Side-chain substitutions in a minibinder against GmuF

Target, the putative mannose-6-phosphate isomerase GmuF from Actinomycetes: MGPQWMPVAVMDHFYRGGAAIAALRGGPVRCERSPEEWLASVTPRFGTTSDGLSRMADGTLLRDAVAADPPAWLGQDHLARFGPQPELLVKLLDAGERLPVHLHPDRPFAERHLSCGHGKTEAWVVLDASEDTTAHLGFSVPVGRTELAGLVERQDTGGLLARMHEIPLRRGDTVVVPAGVPHVLGAGAFVLEVQEPTDFSILLDWDGYALDGPREGHLGLGFDVALEAVRRTPLSAEEVAALRVPAALSAEPAEQPRPLLSPEAAPFFRADLLRAPEASSTEIPVGYGVLVVLDGFGALADSGGEMHALARGDVVALPYSAGHLRLSGGATAVLCRPPEPADPGAPDAGAPSTTAPT

Starting minibinder, 76 residues: TVAARRTPAERREWRRVRRRERRELRELARRAGSGYPRRDVEAAIEALLDEAVNFEDDPADARRKLRRQLRKFLAR

This is the structural model for those sequences.
Amino acid sequence: MGPQWMPVAVMDHFYRGGAAIAALRGGPVRCERSPEEWLASVTPRFGTTSDGLSRMADGTLLRDAVAADPPAWLGQDHLARFGPQPELLVKLLDAGERLPVHLHPDRPFAERHLSCGHGKTEAWVVLDASEDTTAHLGFSVPVGRTELAGLVERQDTGGLLARMHEIPLRRGDTVVVPAGVPHVLGAGAFVLEVQEPTDFSILLDWDGYALDGPREGHLGLGFDVALEAVRRTPLSAEEVAALRVPAALSAEPAEQPRPLLSPEAAPFFRADLLRAPEASSTEIPVGYGVLVVLDGFGALADSGGEMHALARGDVVALPYSAGHLRLSGGATAVLCRPPEPADPGAPDAGAPSTTAPT
Amino acid sequence: TVAARRTPAERREWRRVRRRERRELRELARRAGSGYPRRDVEAAIEALLDEAVNFEDDPADARRKLRRQLRKFLAR
């Protein structure tokens, strides 16, 4: 099986988007509250059985195709380490407004409370940002348990934000957001989000959004339990800096993929820059992945000598059976992959791994 | 690249091949039509030609692949 071009599948959500996904992927802006597209997703939206699942061009669910032939899609080393799941969720996210202050459970919390072997560590590849766009990432001061509960009960957004690091976001930056760390993506950010394959969010504020935060903000656990997932100890300025890679997308062309993310991401996923040198190519090692073409035109060649045009806005699912590939020409792309099967920090297959209700 | 190992005569031949195939691919695109802007079709043609010129060793094979892949692109 060769590379699979994924159709556009923009999703509704409670916050406002903009025009950036349509500008990249093509097509009309569907509605004001369509801020996300899930790319080659096998992960359902939390609380649903099928919302958020991607379809291939022939209408087949990608999840069903992977389940029908896991060795062809994932390869034996991945199957031995992680089982028959891709271990990856990739999104485009257009923040038309500030997102709520929120966090995601880590793996221990998800195993204990959510019957799931994955948390939601994530990373942002900043595709575009306004001059004044910022994010908030982690508490900058200690926050007590009772203090946090009070801030949430009162919906004291200003108090939450004042206790957090505020960082600028610039086009080409990357940011790793560890599970448990409170964060905010600011208005005007357009990001490629690479994450663990779950749809878990715990909300700390919700006033002014189209959602019922007291009912929806705690994954059905109640806030007494859900707030235990929050990292209340501060991040130092040095820890925040270690999660960021400034101007990562500006790296020079290379014949090998170039890592875009802080090493902190390695146990959870990879995101690599593909940009071929003139009259040369960038190698794509064999393995499952999601290729996102950010700009320009190029070609994707397989080991059998077949070539395929690549264009800005293409999203391509790469099965293991596509083999070793090459990217050539003027395209800039991001290759999103699950963790290396040999990575000592990556989760093992022995834990519950389904995000669907059991 | 295959191109890096070519003789001067082979490099001259491939420049001629590129010019001919560009002309033929443009005509193919015009006849087939597309939902893509003309600028994007031209850019895709140049990207396919770059791949063929740098990595193919047989002009006849390159011609068959170029036509097939341009048709696939136009049909997307």

The site lay mainly on target strands, spanning Phe297 to Ala311 and including Arg326 and Ser328, with loop residues Trp5 and Ala279 to Ser281 alongside. Every structure and outcome here was computed, so each verdict reflects a predicted interface and no laboratory measurement.

On helix 2 of the starting binder, Asp40, Ala43 and Ala47 rested against target Phe297, and Leu48 against target Met307 and Ala309. Binder Glu51 formed a salt bridge with target Arg326, while binder Asn54 and Phe55 reached the target loop at Ala279 and Ser280. On helix 3, Lys65, Arg68, Gln69 and Phe73 followed the target from Gly305 to Ala309, and the binder's terminal Arg76 met target Trp5, Ala309 and Asp314. Each variant of the binder was built on and compared with the reference, meaning the best design up to that point.

Ala43→Gly + Glu51→Tyr ranked higher than the starting design. Glu51 had touched target Ala299 and Met307 and hydrogen-bonded to target Ser328, besides making its salt bridge. Tyr51 kept the nonpolar contacts, extended them to target Ala301, and exchanged the earlier polar links for a hydrogen bond to target Arg326. An aromatic ring can cover the shallow surface left by alanines, which may have outweighed the lost charge pair. Gly43 only grazed target Phe297. Elsewhere, binder Leu66 replaced Lys65 against target Met307, and binder Phe55 lost contact with target Arg326. Neither substitution was tested alone, and both were carried into the new reference.

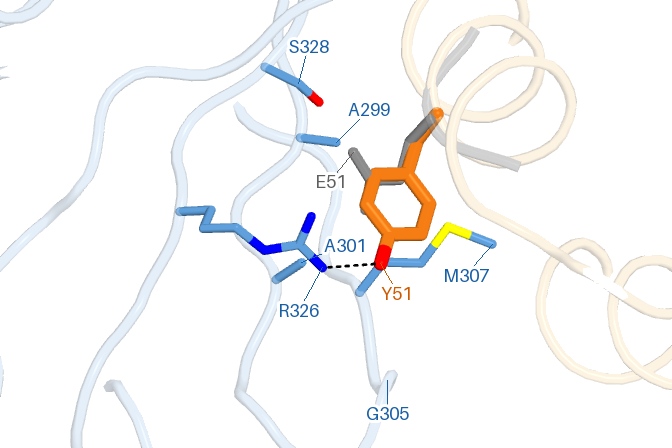
Glu51→Tyr, with the old side chain in gray, the new one in orange, and target residues including Ala299, Ala301, Met307 and Arg326 in blue. These views use one predicted model apiece and draw its polar contacts as dashes; only those that persist from model to model count as bonds in the text.

Phe55→Tyr + Leu66→Tyr was predicted to bind much more weakly than the reference. Where Phe55 had leaned on target Ser280, Tyr55 hydrogen-bonded to the backbone of target Ser280 and Ser281. Tyr66 lay against target Met307 as the leucine had, but binder Asn54 lost its contact with target Ala279. The new hydrogen bonds may not have repaid the cost of taking a hydroxyl out of water, or the larger ring at position 66 may have fitted poorly.

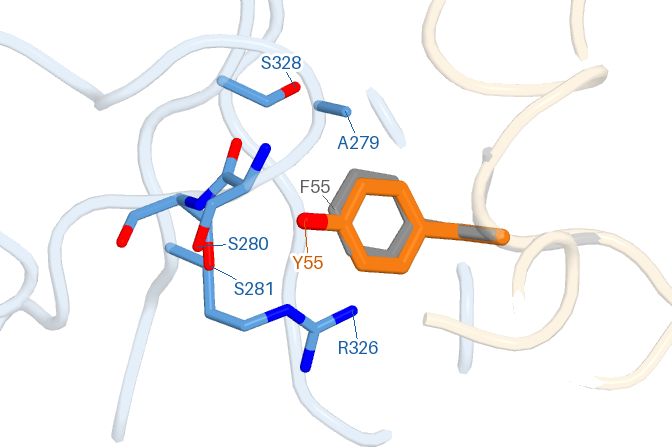
Phe55→Tyr beside target Ala279, Ser280, Ser281, Arg326 and Ser328.

For Gly43→Trp + Arg76→Phe, predicted affinity was far lower. The complex could not be modelled reliably, so the new contacts were unknown. In the reference, Arg76 lay against target Trp5 and hydrogen-bonded to the backbone of target Ala309. A phenylalanine side chain cannot donate such a bond, and tryptophan at position 43 might also have crowded target Phe297.

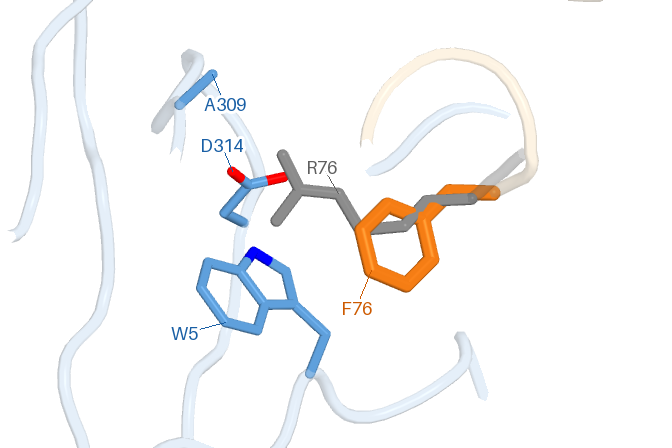
Arg76→Phe, with the variant laid onto the reference pose, near target Trp5, Ala309 and Asp314.

Thr1→Met + Asn54→Gly ranked far lower. Thr1 had only brushed target Ala279 and Ser280, while Asn54 sat against that same alanine. The variant had no dependable placement on the target. Glycine removes the contacting side chain and tends to destabilize a helix, either of which could have mattered, although the methionine could not be ruled out.

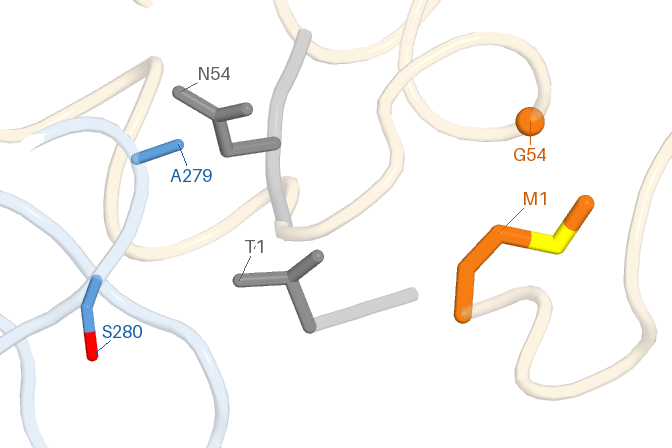
Thr1→Met + Asn54→Gly, superimposed on the reference pose, with target Ala279 and Ser280.

Thr1→Asn + Asn54→Leu was expected to be a much weaker binder. Its position on the target was also uncertain. Leucine favors helices and could in principle pack against target Ala279, so helix destabilization alone was an unlikely explanation for both variants at these positions.

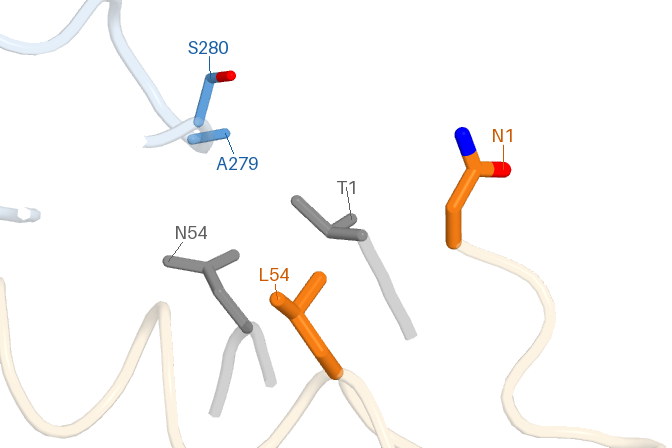
Thr1→Asn + Asn54→Leu next to target Ala279 and Ser280.

Asn54→Phe + Arg76→Lys was predicted to diminish binding sharply. The substitutions altered the binder residues that had met target Ala279 and, separately, target Trp5 and Ala309. Lysine keeps arginine's charge but lacks its flat guanidinium group and some of its reach. Without a trustworthy model of the complex, the loss could not be traced to either position.

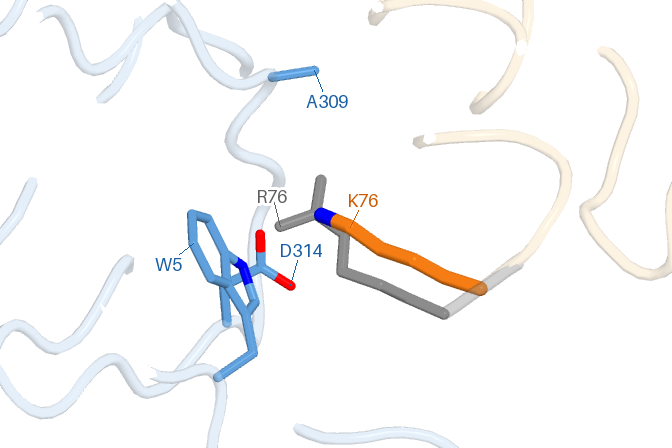
Arg76→Lys with target Trp5, Ala309 and Asp314.

With Asp40→Val + Arg76→Ile, predicted affinity was lower. Val40 made only marginal contact with target Phe297, against which Asp40 had rested. Ile76 held no stable contact, giving up both target Trp5 and the hydrogen bond to the target Ala309 backbone. These short, branched side chains apparently engaged the target less well, despite being more hydrophobic.

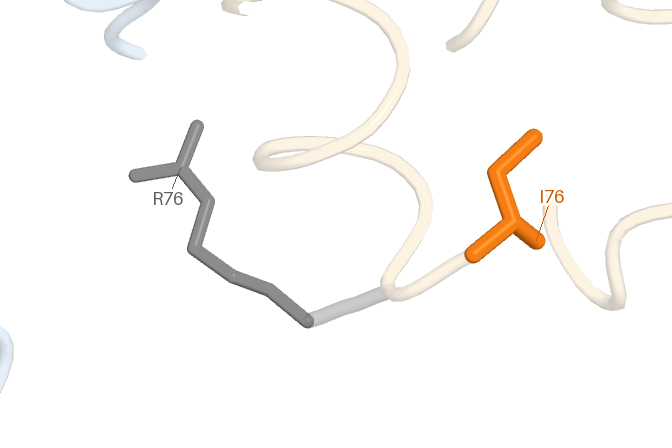
Arg76→Ile, with the reference binder laid onto the variant's pose and no target residue near enough to draw.

Gly43→Tyr + Gln69→Leu ranked far below the reference. Gln69 had hydrogen-bonded to target Glu306, His308 and the backbone of Met307, while also packing against the latter two. Leucine is similar in size, but its side chain can make none of those bonds. Their loss was a plausible cause, as was added bulk near target Phe297, but the predicted complex was too uncertain to distinguish the two.

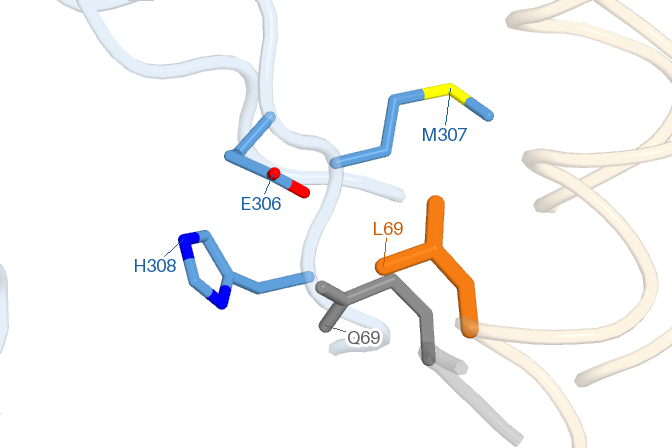
Gln69→Leu beside target Glu306, Met307 and His308.

Asp40→Glu + Arg76→Lys was predicted to bind far more weakly, although both charges were preserved. Glu40 scarcely reached target Phe297. Lys76 stayed against target Trp5 but lacked the hydrogen bond to the target Ala309 backbone, suggesting that arginine's geometry mattered beyond its charge. The contacts did not explain why this variant fell further than the one carrying Ile76, which had lost target Trp5 as well.

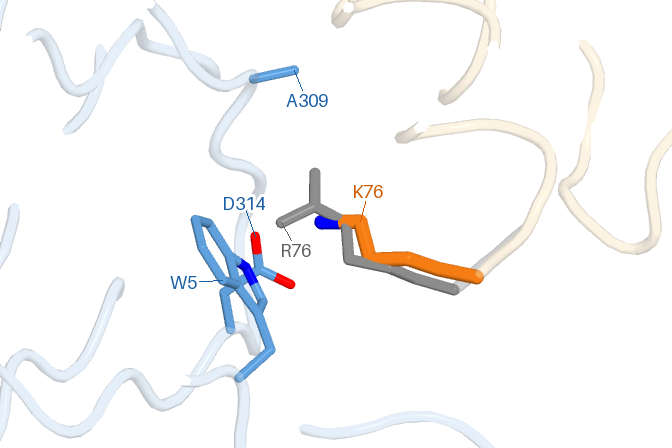
Arg76→Lys near target Trp5, Ala309 and Asp314.

Tyr51→Val + Gln69→His had much lower predicted affinity. No reliable binding arrangement emerged. Valine was probably too short to span target Ala299, Ala301 and Met307, and it has no hydroxyl to offer target Arg326. Histidine can form hydrogen bonds, but its rigid ring may not have matched the geometry that Gln69 presented to the target strand.

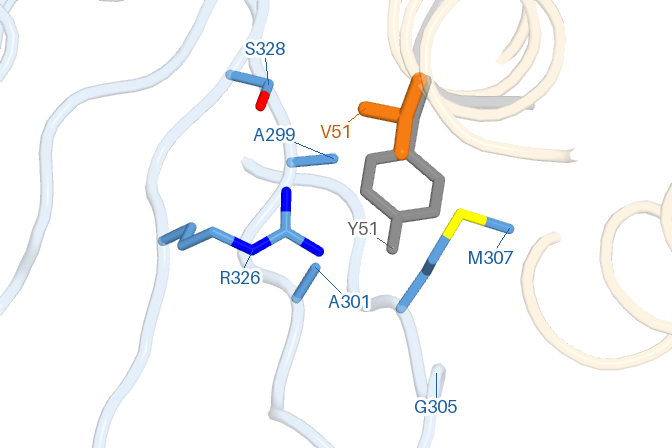
Tyr51→Val among target residues including Ala299, Ala301, Met307 and Arg326.

Leu48→Glu + Phe55→Leu was expected to be a far weaker binder. Leu48 had covered target Met307 and Ala309, a nonpolar patch where burying a carboxylate should be costly. Leucine at position 55 also removed the ring that had lain against target Ser280. Both explanations rested on the old contacts, because the variant could not be placed with confidence.

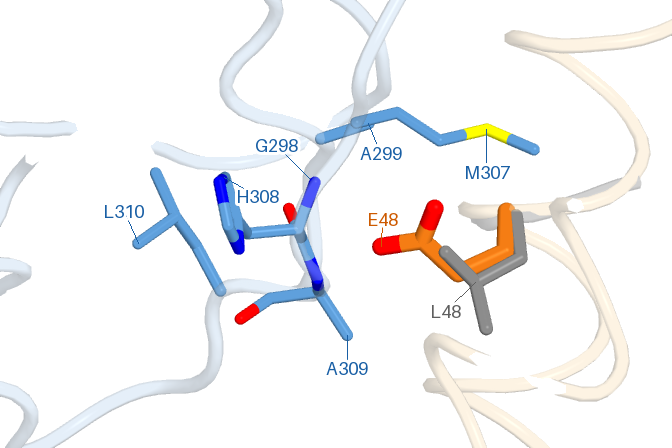
Leu48→Glu, with the variant laid onto the reference pose, near target residues including Ala299, Met307 and Ala309.

Tyr51→Trp + Phe73→Tyr ranked much lower. Trp51 retained target Ala299 and Met307 but lost target Ala301 and the hydrogen bond to target Arg326. Tyr73 only skimmed target Ala311, whereas Phe73 had sat against target Ala309. The binder shifted, and its Gln69 lost the hydrogen bond to the target Met307 backbone. One or both of the enlarged side chains may have pushed the helices out of register with the strands.

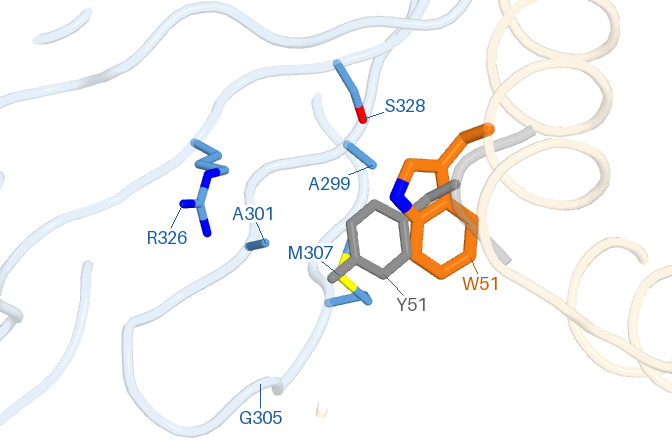
Tyr51→Trp with target residues including Ala299, Ala301, Met307 and Arg326.

Thr1→Met + Gly43→Arg was predicted to diminish binding greatly. Both old residues had made only faint contact. In the variant, the Met1 backbone hydrogen-bonded to target Glu283, and Arg43 lay against target Phe297. These added contacts did not account for the decline, a reminder that touching more of the target need not improve a prediction.

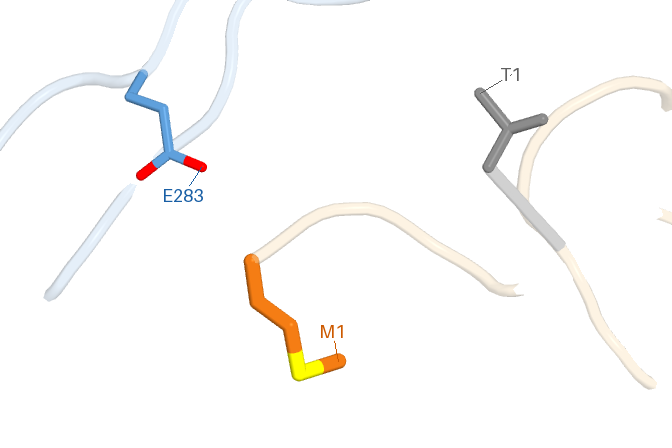
Thr1→Met beside target Glu283, with the reference binder laid onto the variant's pose.

For Asn54→Trp + Arg68→Gln, predicted affinity fell a long way. Trp54 touched target Ala279 as asparagine had, finding no new partner for its larger ring. Neutral Gln68 hardly met target Glu306, with which Arg68 had formed a salt bridge, and binder Gln69 no longer packed against target His308. A loosened hold by helix 3 was a reasonable inference, though the tryptophan may have contributed.

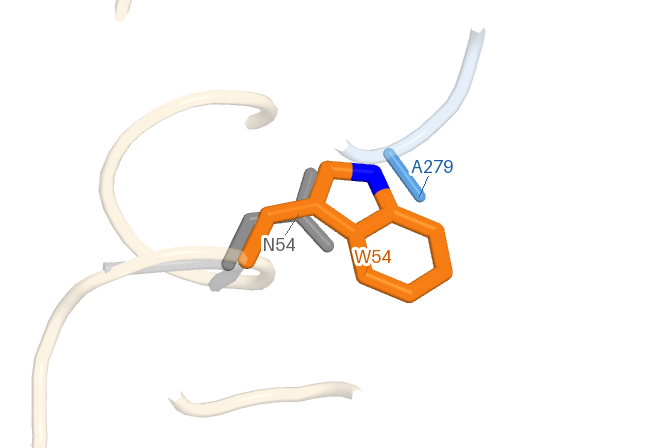
Asn54→Trp next to target Ala279.

Arg38→Asp + Asp40→Glu left predicted affinity essentially unchanged. Position 38 had no persistent target contact with either charge, Glu40 rested on target Phe297 as Asp40 had, and binder Lys65 regained contact with target Met307. The tolerance of Glu40 here pointed toward Lys76 as the likelier liability in Asp40→Glu + Arg76→Lys, although Asp38 could have masked a cost. The reference was retained.

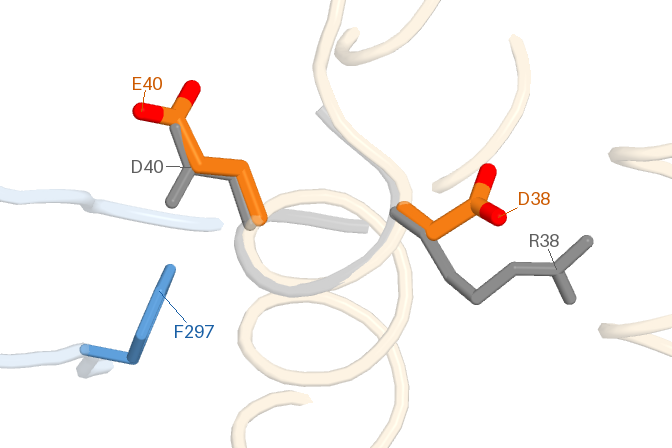
Arg38→Asp + Asp40→Glu with target Phe297.

Tyr36→Arg + Glu42→Asp was predicted to bind more tightly, and both substitutions were carried forward. Neither position 36, in a binder loop, nor position 42, in helix 2, made steady contact with the target before or after. The only contact gained was packing of binder Gln69 against target Glu306. An indirect effect on the binder's shape or charge distribution was possible, but the contacts did not establish a cause.

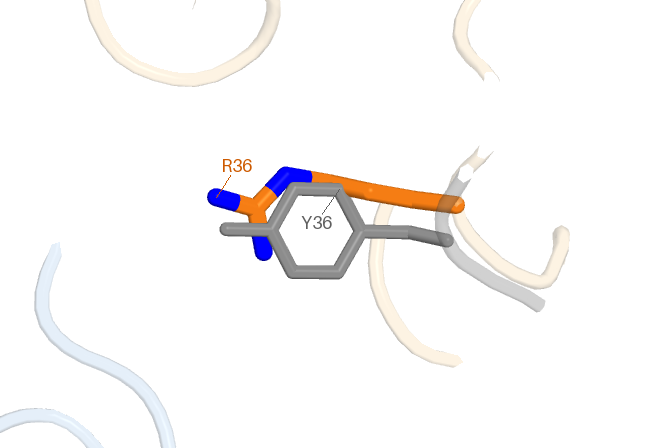
Tyr36→Arg, with no target residue close enough to be shown.

Ala44→Trp + Asn54→Arg ranked far lower than this new reference. Ala44 had lightly touched target Phe297 and Ala309, so tryptophan may have been too large for the space between helix 2 and the strands. Arginine also put a long, charged side chain where Asn54 had met target Ala279. The modelled complex was too uncertain to confirm either effect.

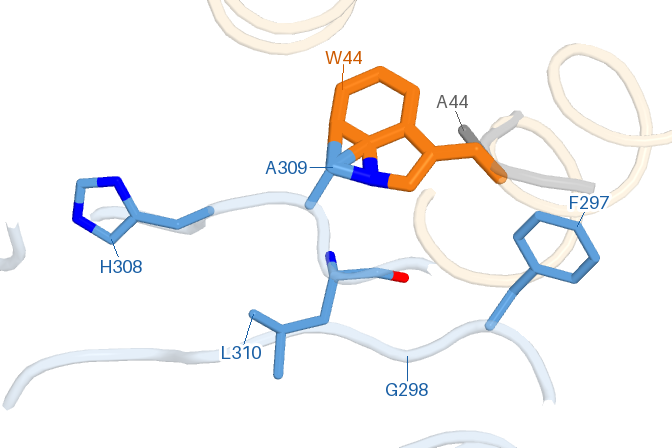
Ala44→Trp near target Phe297, Gly298, His308, Ala309 and Leu310.

The best design overall carried Tyr36→Arg + Glu42→Asp + Ala43→Gly + Glu51→Tyr. It ranked far higher than the starting design, and its interface was predicted with confidence.

Final minibinder: TVAARRTPAERREWRRVRRRERRELRELARRAGSGRPRRDVDGAIEALLDYAVNFEDDPADARRKLRRQLRKFLAR

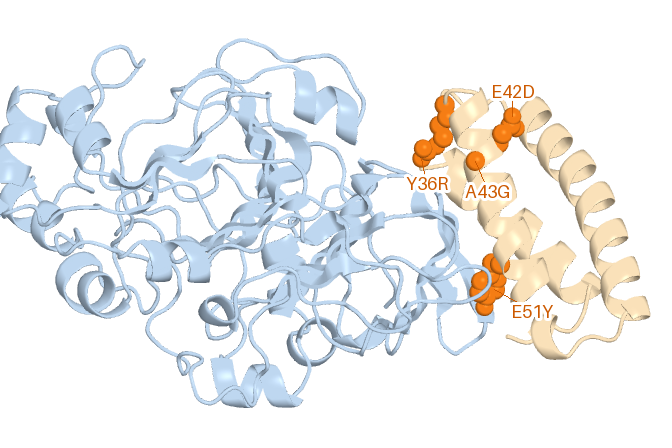
The whole final complex, with the target in pale blue, the binder in pale orange and the side chains that differ from the start as orange spheres.

Taken together, the predictions favored a binder that covered the nonpolar face of the target strands with closely fitted side chains. Binder Ala47 lay against target Phe297 and Gly298, while binder Leu48, Leu66 and Phe73 between them covered target Met307 and Ala309. At position 51 the favored residue was tyrosine, which spanned target Ala299, Ala301 and Met307 and hydrogen-bonded to target Arg326. The preferred polar contacts came from binder Lys65 to the target Gly305 backbone, Arg68 to target Glu306, Gln69 to target Glu306 through His308, and Arg76 to the target Ala309 backbone beside Trp5. Binder Asn54 and Phe55 were best kept against the target loop, and position 40 appeared to accept either acidic residue.

The predictions disfavored variants with bulky residues at binder positions 43 or 44, a charge at 48, valine or tryptophan at 51, tyrosine at 55, 66 or 73, or any tested replacement of Thr1, Asn54, Arg68, Gln69 or Arg76. Because substitutions always came in pairs, these preferences for individual positions remained inferences. The highest-ranked arrangement kept small residues at 43, 44 and 47, tyrosine at 51 and the polar contacts of helix 3 and the terminus, with Arg36 and Asp42 outside the interface.